The target is the probable chemoreceptor glutamine deamidase CheD from Magnetococcales.

Target sequence: MEYVWLDPGELYIGAGAEVHTVLGSCVSVIFYHPRSRLGAMCHGKRATRNCAHPASGIKICRDMGDYVSCVMPFLLASFTARGIARQELEVKLFGGAMMFGSASPALDLPGFTVGKRNVDTAMSFVRANHLHLTASDVGGPWARQLIFTTATGEIRLRRIRASEQELSNLDAGQGAGGRNHAF

Starting minibinder: MFDDLVKFVKKLLAMADEILSHARKERKGNPGKFDAFIVSDDDDPFRIEFEVSGGNLRIRFFR

A model of the two together, with the target as the first chain:
């Protein structure tokens, strides 16, 4: 079984891995097909963007994995392209920590946090596409260590208390992958 | 459109299959990693790295 570390903006599609990440206000959305044991996982940093590219879906840009509204259609299309109906998928959603504190008062307001916007965007996609959300752990003041085992569909999740600076670093994508932090 | 995205993904999967088949046929030592370039129509070039290992495909975007 392959060990895969997923940095912000990256994505994995496959069947033979244990996929690891740590989430601040970012979200991971997991699509799992139990029959074939094919899994996909992203690490989205931001909800949406105004993009110069058409919303046609024909083009991929360098930032696709960063935006929940861009990466989720790509992951779903990856199963559809393999002949897998969306009704056969289990979807799981994690992350979206809300940073609290005096350093960023606008981020403390309901509806304005990066984490909440990421979660709301993912949930809207799930509803609009009639996907089966089978697990979620979102919001709150915690970082989350997340492990997805594609062979079984198993999720292991640990909530981690993190400083505001550590959450900010995770959101910026700096030093992810273990060099600069104890996670 | 979603259908156009599905067509694009089918092309990506076919390209990955061709690379894997070619590496197996030529007995290349480590065919698990290769670069592919997709140039945006908006002149925003980027690289896609495909890692193929044990029948799995990992996609990374480089900025």

Every structure and binding outcome described here was predicted by computation, not measured.

## Mutant 1: V6Q

V6, in the binder's first helix, rested against A77, T80 and A81 of a target helix. With V6Q, predicted binding worsened, and the starting design remained the current lead.

The mutant could not be placed reliably on the target, so its contacts were unknown. A small, largely nonpolar patch probably offered glutamine's amide little in return for the water it would have to shed.

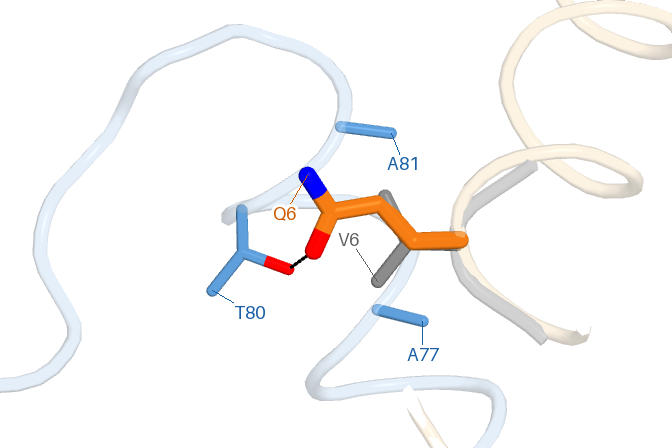
V6Q beside target A77, T80 and A81, with the old side chain gray, the new one orange and target residues blue. In every panel, a dashed line is a polar contact in that particular model; the discussion ignores those that don't recur across predictions.

## Mutant 2: P45I/E51T/R58K

On the binder's strands, P45 grazed target R62, and E51 sat near the like-charged target E2. Binder R58 lay against target V4 and Y12, hydrogen-bonded to the W5 backbone and formed a salt bridge with E10. The predicted effect of P45I/E51T/R58K was favorable, and this mutant became the current lead.

Neither I45 nor T51 made a lasting contact. K58 kept the hydrogen bond and salt bridge while leaning on target L6 and E10. Binder S53 and N56 gained hydrogen bonds to target E2 and Y12, respectively. Relief of charge repulsion may have helped, but no swap was tested alone.

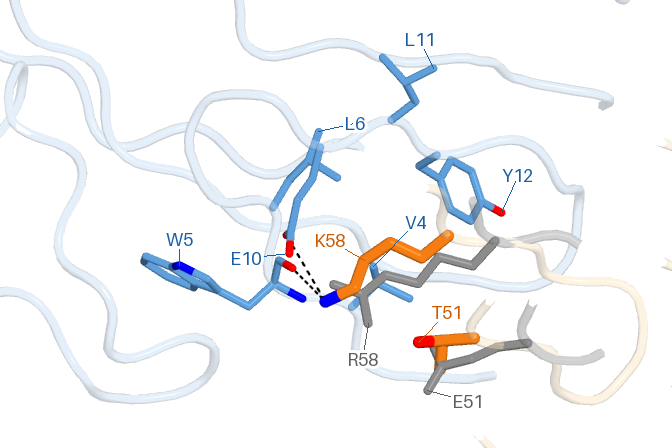
R58K and E51T, with target V4, W5, L6, E10, L11 and Y12.

## Mutant 3: M1I

The binder's terminal M1 only brushed target P54 and A55. The M1I change was predicted to be neutral for binding and was not carried forward.

I1 settled against target A55. Exchanging one nonpolar side chain for another at a loosely held end probably mattered little.

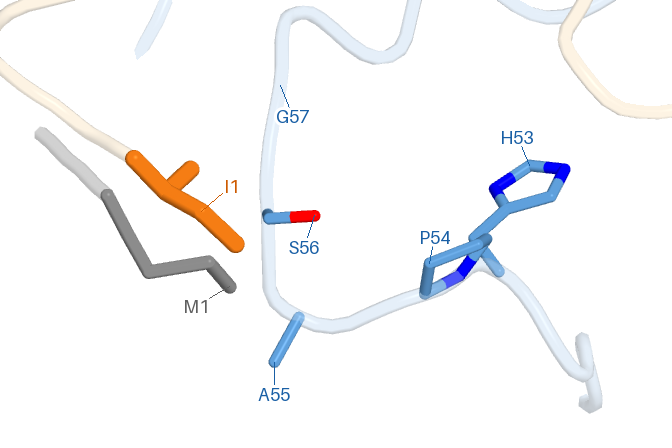
M1I near target H53, P54, A55, S56 and G57.

## Mutant 4: L57D

L57, in the binder's third strand, shared a backbone hydrogen bond with target I13. What L57D did was reduce predicted binding, so the current lead stood.

D57 lost that bond and hardly reached I13. The hydrogen bonds from binder S53 to target E2 and from binder K58 to target W5 also disappeared. Aspartate is a poor strand former, so it may have loosened the pairing between the proteins. A side chain can matter even when the backbone makes the contact.

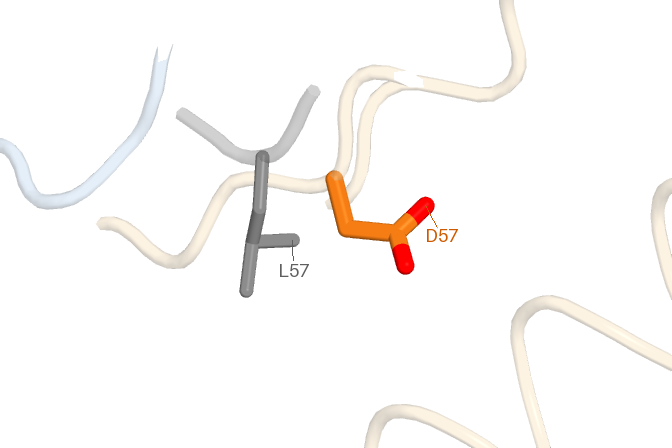
L57D, with the old binder laid onto the new pose and no target residue close enough to be drawn.

## Mutant 5: V6H/L57W/R60N

Binder V6 sat on target A77, T80 and A81, L57 paired with the backbone of target I13, and R60 lay against target E10. The V6H/L57W/R60N variant lost a great deal of predicted affinity and was dropped.

No trustworthy arrangement of the complex emerged. Histidine may have suited the nonpolar patch as poorly as glutamine had, but the bulky tryptophan or the loss of positive charge near target E10 could also have been responsible.

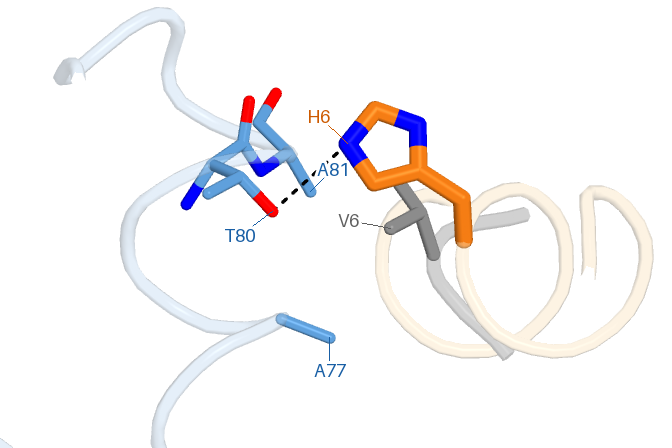
V6H beside target A77, T80 and A81.

## Mutant 6: L12V

L12, in the binder's first helix, pressed against target F74. For L12V, predicted binding was higher, and the mutant took over as the current lead.

The shorter V12 touched F74 only lightly. Elsewhere, binder L13 came to rest on target S78 and binder R63 formed a salt bridge with target D63, while binder I59 and F61 lost their packing on target L11. A smaller side chain may have let the helix settle differently, though these mixed changes did not clearly explain the gain.

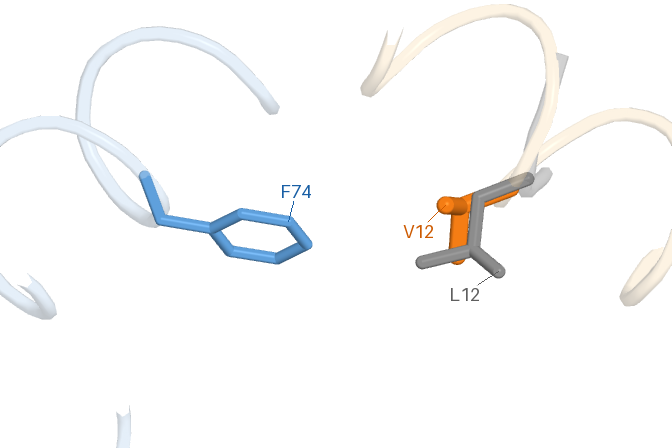
L12V beside target F74.

## Mutant 7: F46H

F46, in the binder's second strand, covered I60, C61 and R62 of a target loop. With F46H, predicted binding improved, giving a new current lead.

H46 stayed on target I60 and R62 but let go of C61. Binder D44 gained a salt bridge with target R62, and binder I59 and F61 returned to target L11. Histidine's smaller, more polar ring plausibly suited a spot bordered by both a hydrophobic and a charged side chain.

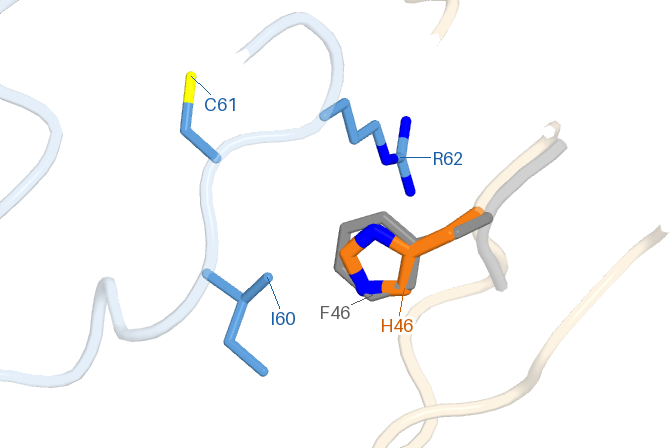
F46H with target I60, C61 and R62.

## Mutant 8: F2S/V6I/N30G/G55K

Binder F2 lay on target L76, A77 and T80, and V6 on target A77, T80 and A81. N30 and G55, both in binder loops, had no consistent partners. The predicted effect of F2S/V6I/N30G/G55K was favorable, and all four swaps entered the current lead.

S2 and G30 made no stable contact, I6 skimmed target A77 and T80, and K55 brushed target I13, G14 and A15. Binder M1 moved onto target L76 and A77, apparently standing in for F2, and binder L5 reached target I60. Several hydrogen bonds to the target backbone were lost. Repacking around the helix may have outweighed that cost, but no single swap could be credited.

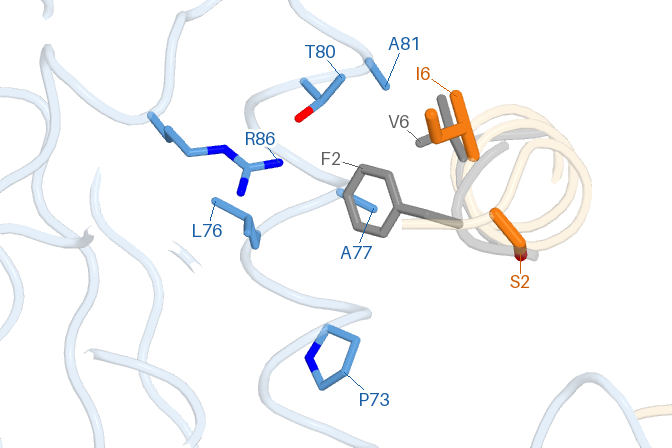
F2S and V6I, with target P73, L76, A77, T80, A81 and R86.

## Mutant 9: R24K/D35I/I59V

Binder R24 and D35 had no regular contact with the target, while I59 packed against target L11 and hydrogen-bonded to its backbone. The R24K/D35I/I59V change hurt predicted binding and was discarded.

V59 preserved both interactions, and K24 and I35 still had no steady partners. The contacts did not explain the loss, which might have arisen within the binder's own fold.

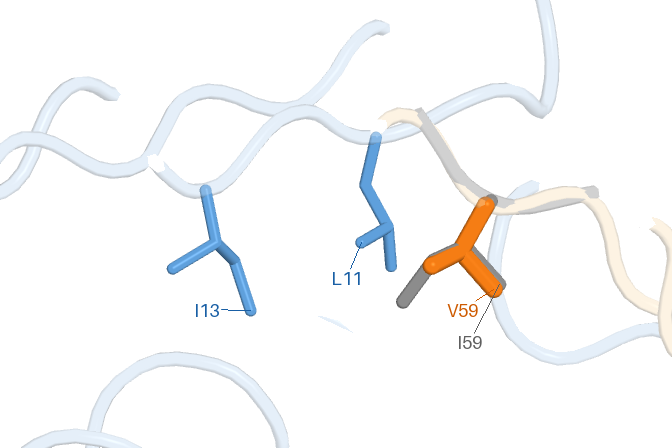
I59V with target L11 and I13.

## Mutant 10: F62L

F62, near the end of the binder's third strand, made glancing contact with target R62 and D63. F62L left predicted binding about as it was, and the current lead kept its phenylalanine.

L62 still grazed target R62. Binder S40 gained contact with target I60, and binder R60 formed a salt bridge with target E10, without evident benefit. The aromatic ring seemed dispensable here.

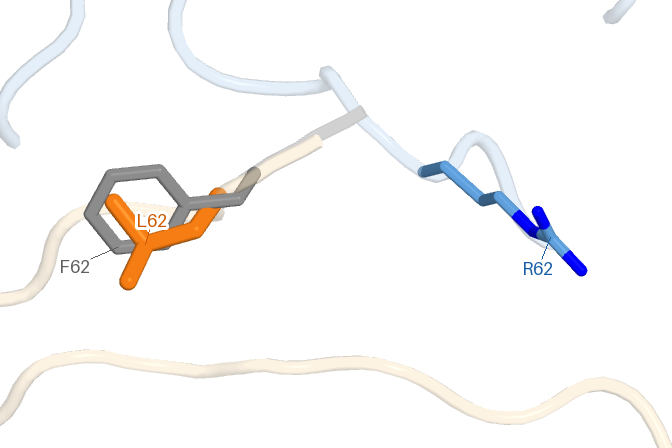
F62L beside target R62.

## Mutant 11: D44E/I45V/K58M

Binder D44 packed and formed a salt bridge with target R62, which I45 just touched. Binder K58 hydrogen-bonded to the target's W5 backbone, lay on L6 and E10, and paired its charge with E10. The D44E/I45V/K58M variant lost predicted affinity and was set aside.

E44 kept the salt bridge, and V45 made a backbone hydrogen bond to target R62. M58 merely rested on target V4. Methionine has neither lysine's charge nor its side-chain hydrogen-bond donor, making it a likely contributor, although the other swaps could not be excluded.

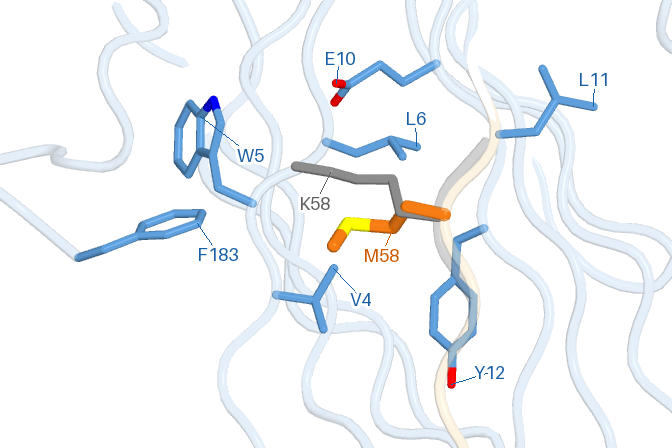
K58M with target V4, W5, L6, E10, L11, Y12 and F183.

## Mutant 12: M1W/V9T/L13M/K58H

Binder M1 sat on target L76 and A77, V9 nestled among target F74, A77 and S78, and L13 skimmed target I13, S78, A81 and R82. Binder K58 engaged target W5, L6 and E10. For M1W/V9T/L13M/K58H, predicted binding was much lower, and the current lead was unchanged.

The complex could not be modelled with confidence. Threonine brought a hydroxyl to a largely nonpolar site, and histidine lacked lysine's reach and dependable charge. Either might have hurt, as might the other swaps.

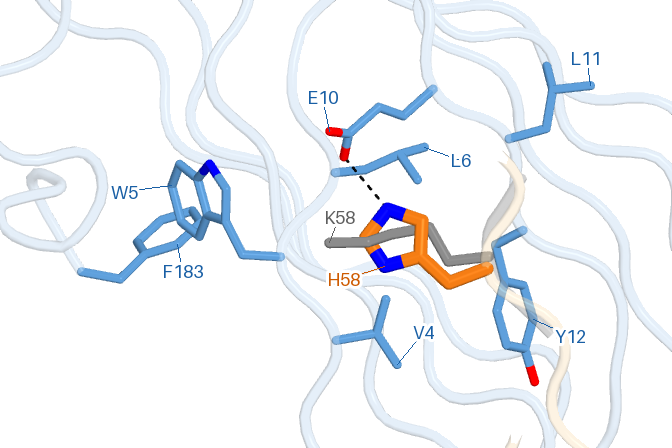
K58H with target V4, W5, L6, E10, L11, Y12 and F183.

## Mutant 13: V9Y/I45F/V52E/R63M

Binder V9 contacted target F74, A77 and S78, while I45 and V52 brushed target R62 and F183, respectively. Binder R63 formed a salt bridge with target D63 but sat near the like-charged target R49. With V9Y/I45F/V52E/R63M, predicted binding worsened sharply, and the swaps were not kept.

The binder shifted on the target. Y9 now met target M64, P73 and F74, while binder M1 left target L76 and A77, and binder L5 left target F74. F45 had no steady contact, E52 still brushed target F183, and M63 lay on target R62 with no salt bridge. Tyrosine may have been too large for valine's niche, though it was not tested alone.

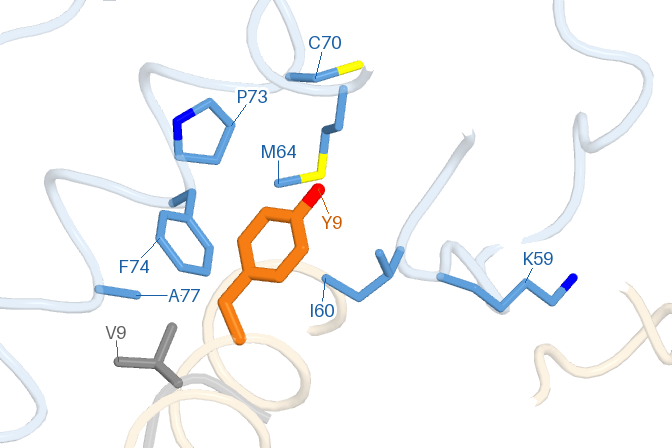
V9Y with target K59, I60, M64, C70, P73, F74 and A77.

## Mutant 14: D4S

D4, early in the binder's first helix, formed a salt bridge with target K59. D4S had essentially no predicted effect on binding, and the current lead retained D4.

S4 gave up the bridge and lightly touched target I58 and I60. Charge pairs exposed to water often contribute little, which may have been the case here.

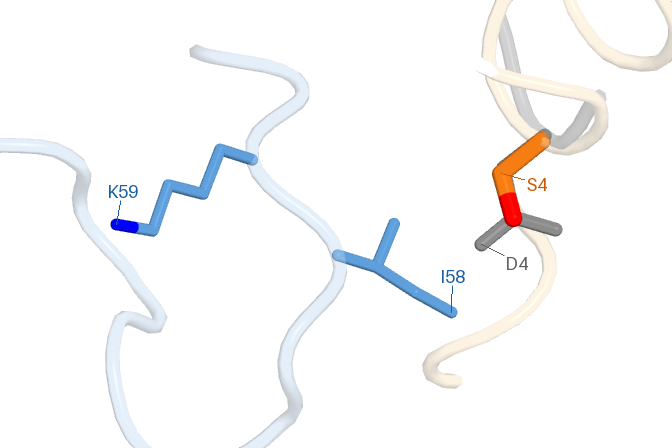
D4S near target I58 and K59.

## Mutant 15: A16G/D44S/I59V/F62L

Binder A16 had no lasting target contact, D44 was salt-bridged to target R62, I59 packed and paired with target L11, and F62 grazed target R62 and D63. The A16G/D44S/I59V/F62L change hurt predicted binding badly and was not adopted.

S44 lay against target I58, without the salt bridge. V59 kept its backbone bond but lost its packing on L11, and binder L5, F8 and H46 lost contact with target I60, M64 and R62, respectively. G16 still had no partner, though glycine may have weakened the helix. L62 still grazed target R62, and since F62L alone had been neutral, the other swaps were likelier causes.

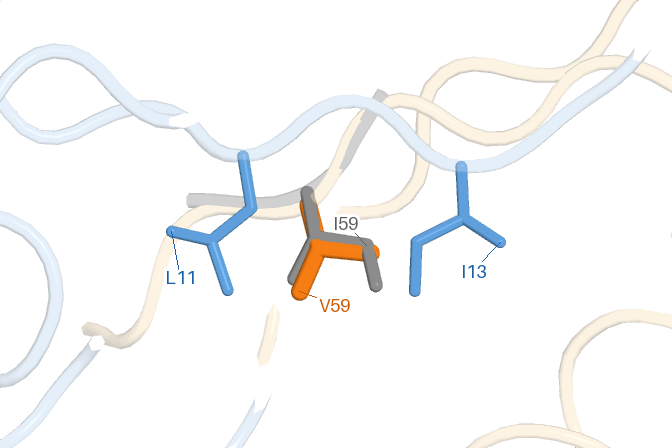
I59V with target L11 and I13.

## What the predictions favor

The best design was mutant 8, which carried F2S/V6I/L12V/N30G/P45I/F46H/E51T/G55K/R58K and was predicted to bind far better than the start, with a confidently modelled interface.

Final sequence: MSDDLIKFVKKVLAMADEILSHARKERKGGPGKFDAFIVSDDDDIHRIEFTVSGKNLKIRFFR

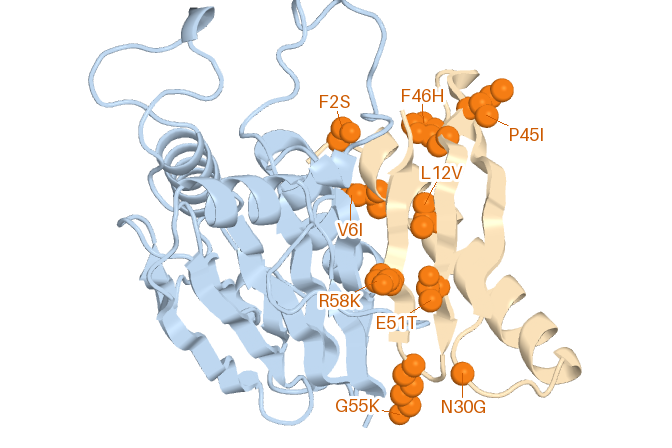
The final complex, with the target pale blue, the binder pale orange and side chains that differ from the start as orange spheres.

Against the target helix around F74 and A77, the predictions favored nonpolar binder residues at 1, 5, 8, 9 and 12, with valine preferred to leucine at 12. Position 6 accepted valine or isoleucine. Mutants with polar residues at 6, or threonine or tyrosine at 9, fared poorly.

Along the target's strands, they favored backbone pairing of binder L57 and I59 with target I13 and L11, backed by hydrophobic packing from binder I59 and F61. They also favored a long, positive side chain at 58 for target E10 and W5, and polar binder S53 and N56 for target E2 and Y12. Aspartate at 57 is best avoided, as perhaps is an acid at 51.

At the target's I60–D63 loop, they favored histidine over phenylalanine at binder position 46, and the best design kept D44 opposite target R62 and R63 opposite target D63. Binder positions 4 and 62 looked more forgiving. Preferences drawn only from combined swaps remain the least certain.